The target is the putative ribosomal N-acetyltransferase YdaF from Bacteroidota.

Target sequence: MNSIENFQELETNRLRLRRLEEIDWPMILYLRSDKEVNKYVNRQSAETKEKALAFITKTNNDINNGQLYQWCISLKNSPAMIGNICLWNFSQDRKTAEMGYDLSPEFQGQGIMNEAVKAVLNFGFIQLELDLIEAFTSKRNESSKKLLLRNNFKWNGSRNDPDDPDNLIYEIYKENYRCKP

Starting minibinder: MSEEVRERLDELIERAKEAAKAGDKEDLAEALEELVELVKSEDDPEGLMRRFQEIIEESEDPLDLIHVYALVMGRGEVNDERVDKLIEIMSEN

Folding the sequences together gives this model.
Amino acid sequence: MNSIENFQELETNRLRLRRLEEIDWPMILYLRSDKEVNKYVNRQSAETKEKALAFITKTNNDINNGQLYQWCISLKNSPAMIGNICLWNFSQDRKTAEMGYDLSPEFQGQGIMNEAVKAVLNFGFIQLELDLIEAFTSKRNESSKKLLLRNNFKWNGSRNDPDDPDNLIYEIYKENYRCKP
Amino acid sequence: MSEEVRERLDELIERAKEAAKAGDKEDLAEALEELVELVKSEDDPEGLMRRFQEIIEESEDPLDLIHVYALVMGRGEVNDERVDKLIEIMSEN
């Protein structure tokens, strides 16, 4: 039985990682429809307010049902959403999950997503007791590849994404998360 | 949010739109900086967000204003790169 109380908001030095709210609909519309943001991903768009609100409702239902952990990223001193980070696509034994993330272009290059990734990896390995976290990213997305490597993910060159041949599969195991540099 | 803040918000957003369409980088940067400062000083930031959202919904080009919204409400830095990007986006319409 999944507990709704398993979801928790996270904080970093600069960031709040909070639940997605209806007031976030313009940023959801932006992040899921903007061509630059979606340059390396193939996902369903949310090009109207109604679709953005539907996305928010479904996301929160999936969180409440234990199927998804998705955080809206904001700066601590601002209510406005600037990006997302999530753990989803859980294995049947719930020991493996996939991490996904995006950030508004206006906030890229400031180490913001690195802070968010560190917080979510800690939550996934410590609170959810995951054994493995995966991330799929386009081979052309240099900034995403660098982010994953900086956080001790390793590319698994023997695995292929059958749905997108441009994707690389990066992995981090719990034992490698605890390794110090 | 006071009526004065609401009117100032409306005015600054229109100024930013006109500056971007005109390619006026200096006026656009000034309008964006004043918008960020208005957001920082506001006691009711959610009310200000909702008014900005109303302006977006009423606009003929809501996607253009969402880029301004993202920068201003997120309290992003106003720099040459962002100003150039906004001019590029908004002048295509």

Every structure and outcome here comes from computed predictions, not from measurement.

Suppose the binder acquires leucine in place of Met49, tyrosines in place of Arg75 and Gly76, and lysine in place of Arg82. On the target, Met49 touches Ile23, Pro79 and Ala80, Arg75 meets Asn77 and Ser78, Gly76 grazes Phe107, and Arg82 touches Glu106. Which way does predicted binding move? Downward, most likely. The loop tyrosines add contacts, including a hydrogen bond to target Ser104, but Leu49 misses Ala80 and contact with Glu106 thins. Those losses may outweigh the gains.

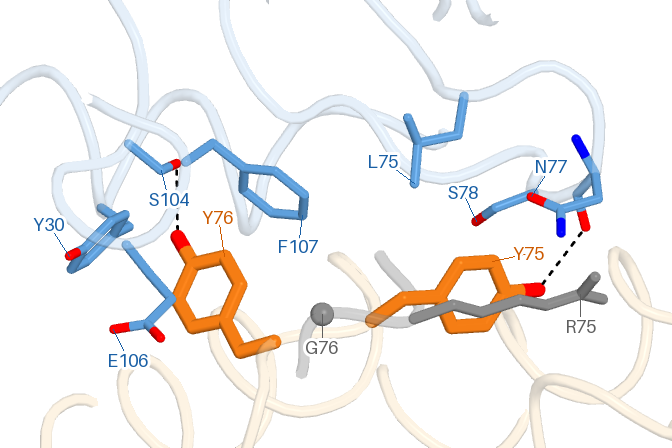
Tyrosines at 75 and 76 near target Asn77, Ser104 and Phe107, with old side chains gray, new ones orange and target residues blue. Throughout, dashed lines are the polar contacts of just the one model drawn; the discussion ignores those that don't recur across predictions.

On helix 4, His67 touches target Tyr30 and hydrogen-bonds to Asp34, while Ala70 rests against target Met27 and Tyr30. Is tyrosine in place of both a predicted improvement? No, a large step backward. The tyrosines hydrogen-bond to target Glu106 and Ser104, but binder Arg75 loses its contacts. The added bulk may disturb the fit elsewhere.

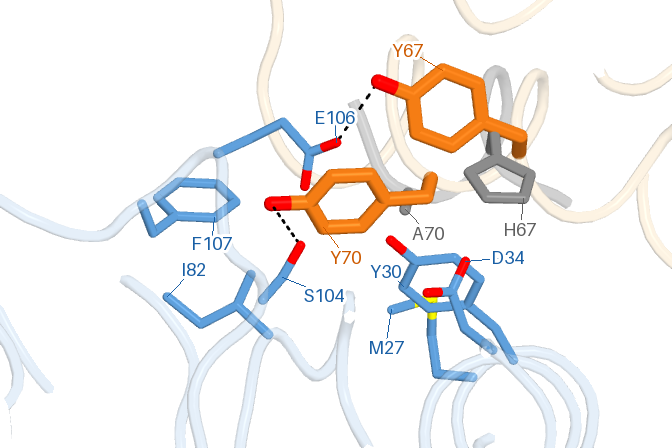
Tyrosines at 67 and 70 near target Met27, Tyr30, Ser104 and Glu106.

Does glutamine in place of Met49, helix 3's contact with target Ile23, Pro79 and Ala80, leave predicted binding unchanged? No, it goes down. Gln49 misses Ala80, and binder Glu46 leaves Ile23. In this setting, methionine seems to cover the nonpolar patch better.

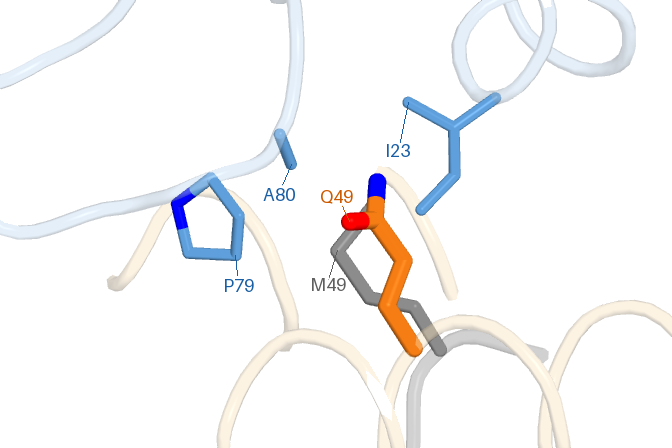
Glutamine at 49 with target Ile23, Pro79 and Ala80.

Gln53, also on helix 3, hydrogen-bonds to the target's Ile23 backbone and Trp25, and lies against Trp25 and Pro26. Would glutamate in its place improve our hit? No, the prediction is a setback. Glu53 touches Ile23 and Pro26 but makes neither bond, plausibly because a carboxylate lacks the amide's hydrogen-bond donor.

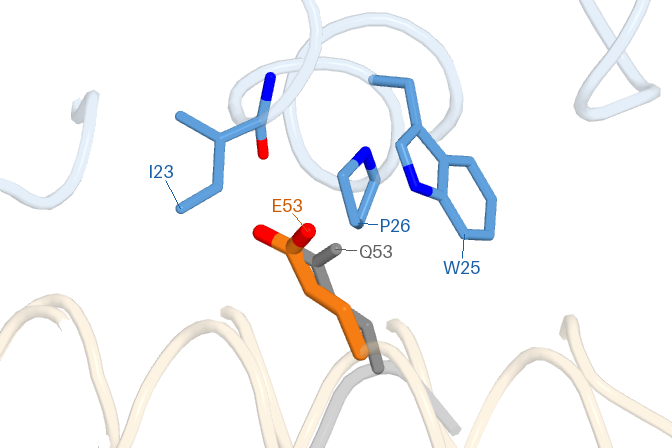
Glutamate at 53 with target Ile23, Trp25 and Pro26.

What is the net effect of phenylalanine in place of that same hydrogen-bonding Gln53? A large loss in predicted binding. The ring only brushes target Met27, and the binder shifts, losing contacts with target Ile23. The site appears to need a compact polar group.

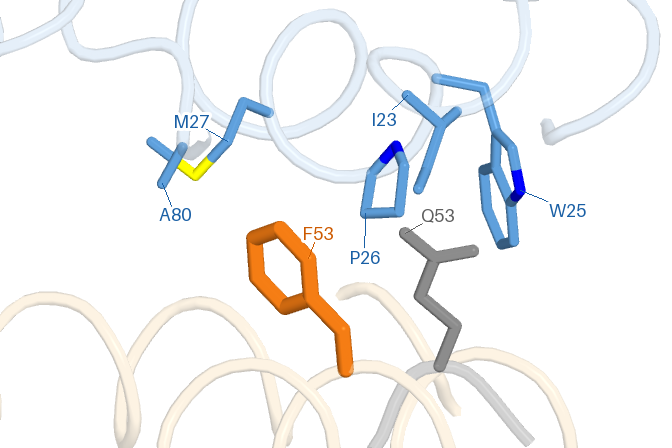
Phenylalanine at 53 with target Ile23, Trp25 and Met27.

Further along helix 3, Glu57 touches target Trp25 and forms a salt bridge with target Lys49. With tryptophan in its place, where does modelled binding go? Downward. Trp57 touches both residues but cannot pair with lysine's charge, which probably explains the drop.

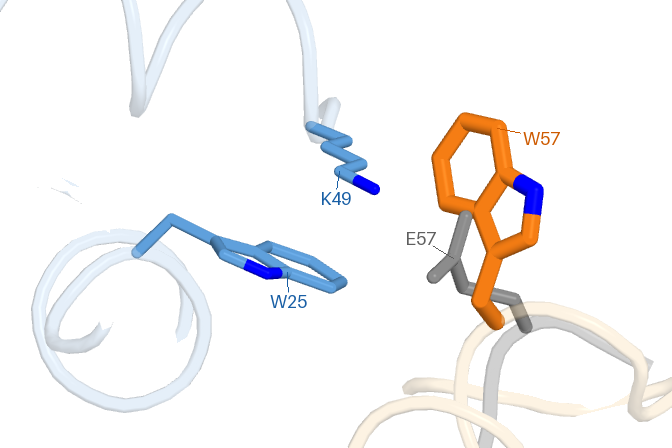
Tryptophan at 57 with target Trp25 and Lys49.

The parent sequence is still the starting design, with Met49 on the nonpolar patch and Gln53 bonded to target Ile23 and Trp25. Is glutamine in place of Met49, with asparagine in place of Gln53, predicted to do better? Yes, far better, and both swaps carry forward. Gln49 touches target Ile23 and Pro79, Asn53 keeps the Ile23 backbone bond, and binder Arg82 gains a bond to the target's Glu106 backbone. Since Gln49 alone hurts, the shorter amide at 53 may seat the helix better, by itself or in partnership with Gln49.

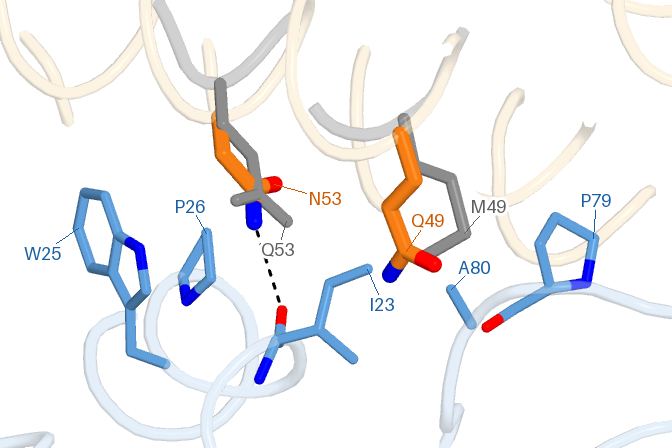
Glutamine at 49 and asparagine at 53 with target Ile23, Trp25, Pro26 and Pro79.

Binder Ile56 leans on target Trp25, and Leu71 on target Glu106. Does histidine in place of Ile56, with glutamine in place of Leu71, leave predicted binding unchanged? No, it falls sharply, and no reliable bound arrangement emerges. Losing two hydrophobic side chains may be the cause, but this round cannot separate them.

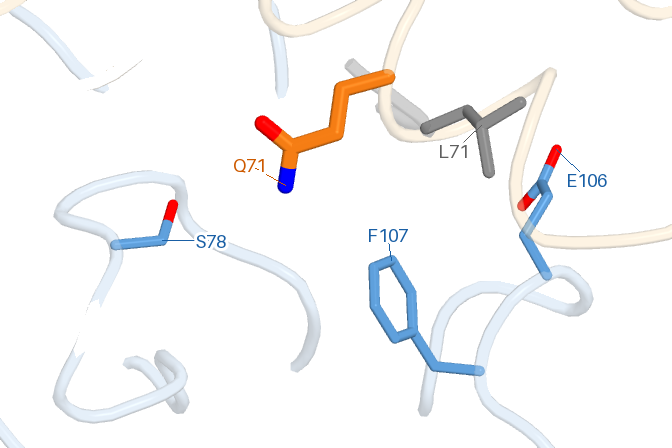
Glutamine at 71 with target Ser78, Glu106 and Phe107.

On helix 5, Lys85 hardly reaches target Glu36. Would methionine in its place improve our hit? Yes, a predicted improvement, and it joins the parent sequence. Met85 settles against target Glu106, perhaps covering the nonpolar stem of that side chain.

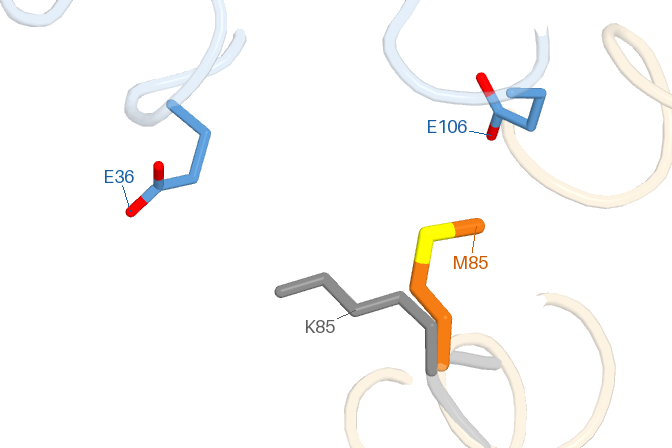
Methionine at 85 with target Glu36 and Glu106.

Leu71 touches target Glu106, while Arg75 touches target Ser78 and bonds to the Asn77 backbone. What is the net effect of arginine in place of Leu71 and aspartate in place of Arg75? A large predicted loss. Arg71 still meets Glu106 but forms no salt bridge, Asp75 only skims target Leu75 and Phe107, and binder His67 loses a hydrogen bond to target Tyr30. Either new charge could be poorly accommodated.

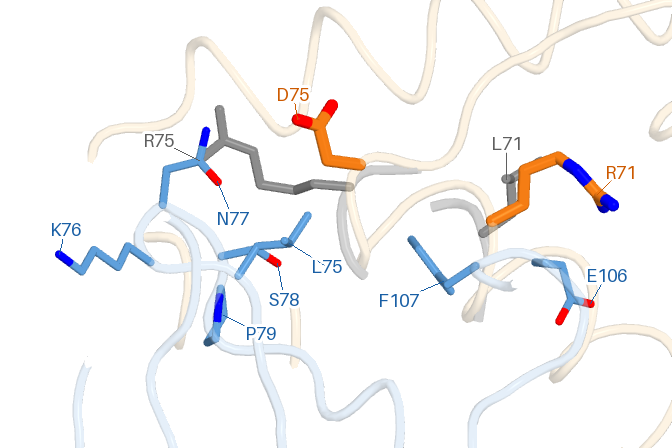
Arginine at 71 and aspartate at 75 with target Asn77, Ser78 and Glu106.

Now take aspartate in place of Glu57, leucine in place of Ile66, glycine in place of Arg75 and glutamate in place of Asp80. Glu57 pairs with target Lys49, Ile66 touches target Pro26 and Tyr30, Arg75 holds target Asn77 and Ser78, and Asp80 has no lasting partner. Which way does predicted binding move? Upward, and all four carry forward. Asp57 keeps the salt bridge and Leu66 the same neighbors, Glu80 stays clear of the target, and hydrogen bonds to Asn77 and Ser78 disappear. The contacts do not explain this gain.

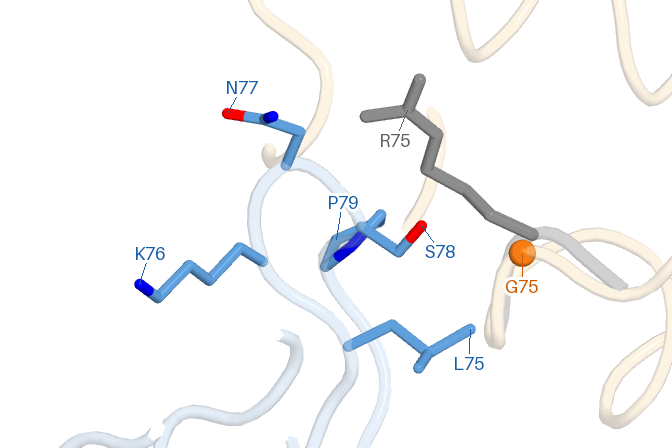
Glycine at 75 with target Leu75, Asn77 and Ser78.

Is methionine in place of Arg82, which touches target Glu106 from helix 5, a predicted improvement? No, roughly equal, so arginine stays. Met82 touches Glu106 too, suggesting that a positive charge matters little here.

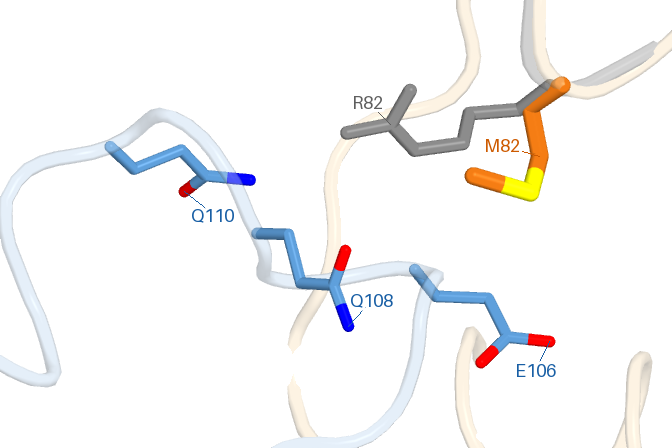
Methionine at 82 with target Glu106, Gln108 and Gln110.

Does glutamine in place of Ala70, tucked against target Met27 and Tyr30, leave computed binding unchanged? No, it goes down. Gln70 gains a hydrogen bond to target Ser104, but binder His67 loses its bonds to target Tyr30 and Glu106, and binder Met85 leaves Glu106. The longer side chain probably crowds its neighbors.

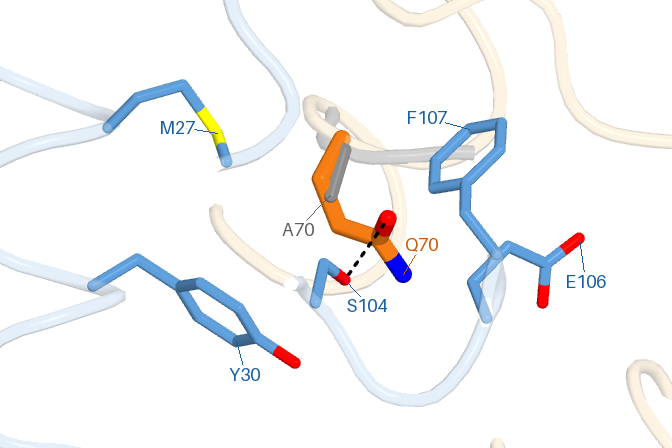
Glutamine at 70 with target Met27, Tyr30, Ser104 and Glu106.

Tyr69 lies against target Pro26 and Met27, and Leu71 against target Glu106. Would phenylalanine in place of Tyr69 and lysine in place of Leu71 improve our hit? No, a severe predicted setback. Neither new residue holds a contact, and binder Val39 and Gln49 leave target Pro79. The missing hydroxyl, the new charge or both could be responsible.

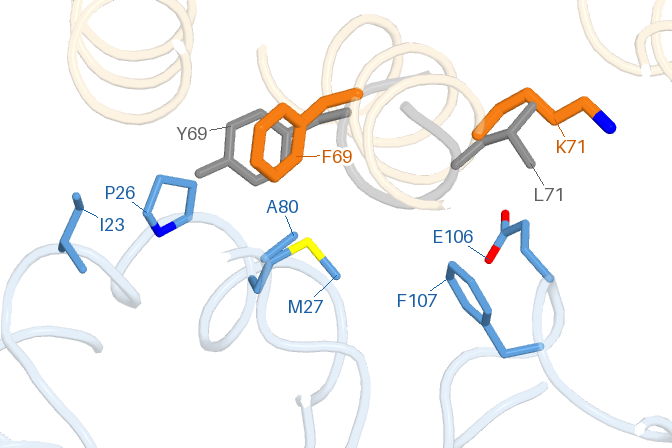
Phenylalanine at 69 and lysine at 71 with target Pro26, Met27 and Glu106.

What is the net effect of isoleucine in place of Ala70, beside target Met27 and Tyr30, and serine in place of Arg82, beside target Glu106? A loss in predicted binding. Ile70 also reaches target Ser104, Glu106 and Phe107, but Ser82 has no steady partner and binder His67 loses its Tyr30 bond. Crowding at 70 and lost reach at 82 are both plausible causes.

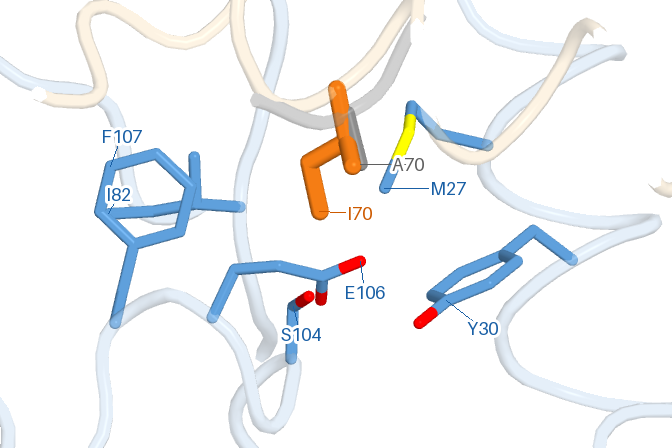
Isoleucine at 70 with target Met27, Tyr30, Ser104 and Phe107.

If the parent sequence acquires phenylalanine in place of Met85, which rests on target Glu106, where does predicted binding move? Probably nowhere, and methionine stays. Phe85 makes no lasting contact, so touching Glu106 cannot fully explain methionine's earlier gain. Removing lysine may matter more.

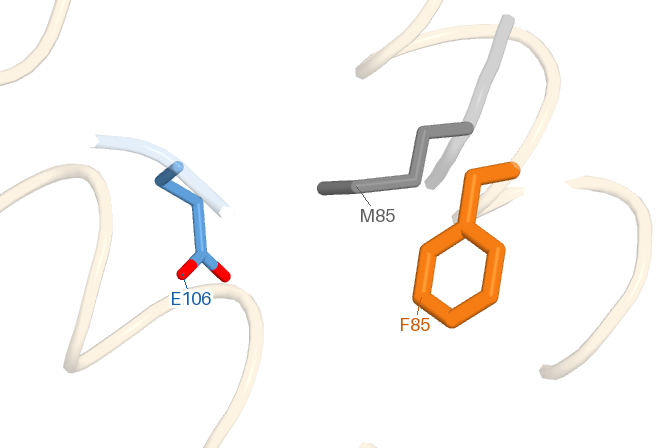
Phenylalanine at 85 with target Glu106.

The best design comes from the eleventh round and is predicted to bind far better than the start. It carries Gln49, Asn53, Asp57, Leu66, Gly75, Glu80 and Met85.

Final sequence: MSEEVRERLDELIERAKEAAKAGDKEDLAEALEELVELVKSEDDPEGLQRRFNEIIDESEDPLDLLHVYALVMGGGEVNEERVDMLIEIMSEN

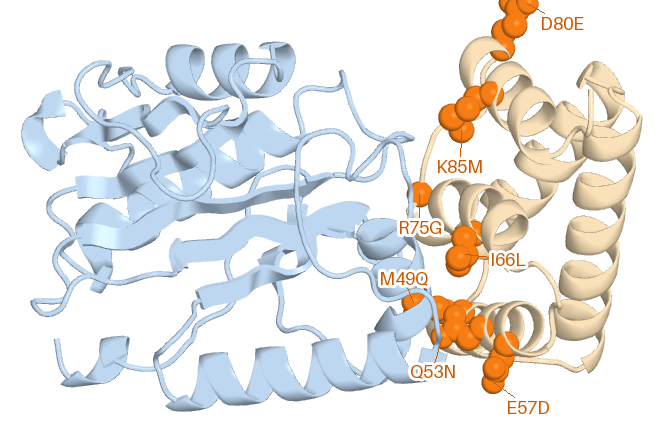
The final complex, with the target pale blue, the binder pale orange and the changed side chains as orange spheres.

So what does this target want? On the binder's helix 3, the predictions favor an amide at 53 that bonds to the target's Ile23 backbone, best as asparagine paired with Gln49, and an acid at 57 facing target Lys49. On helix 4, they favor Leu66, His67, Tyr69 and a small Ala70 across target Pro26, Met27 and Tyr30. They also favor keeping binder Ile56 and Leu71 hydrophobic, although neither is tested alone. Near target Glu106, arginine or methionine serves at 82, and a nonpolar residue is preferred to lysine at 85.

The predictions discourage an acid or aromatic ring at 53, loss of the charge at 57, bulk at 70, and combinations that make 71 polar or charged. New contacts with target Ser104 and Phe107 do not appear to pay when they come at the expense of existing ones.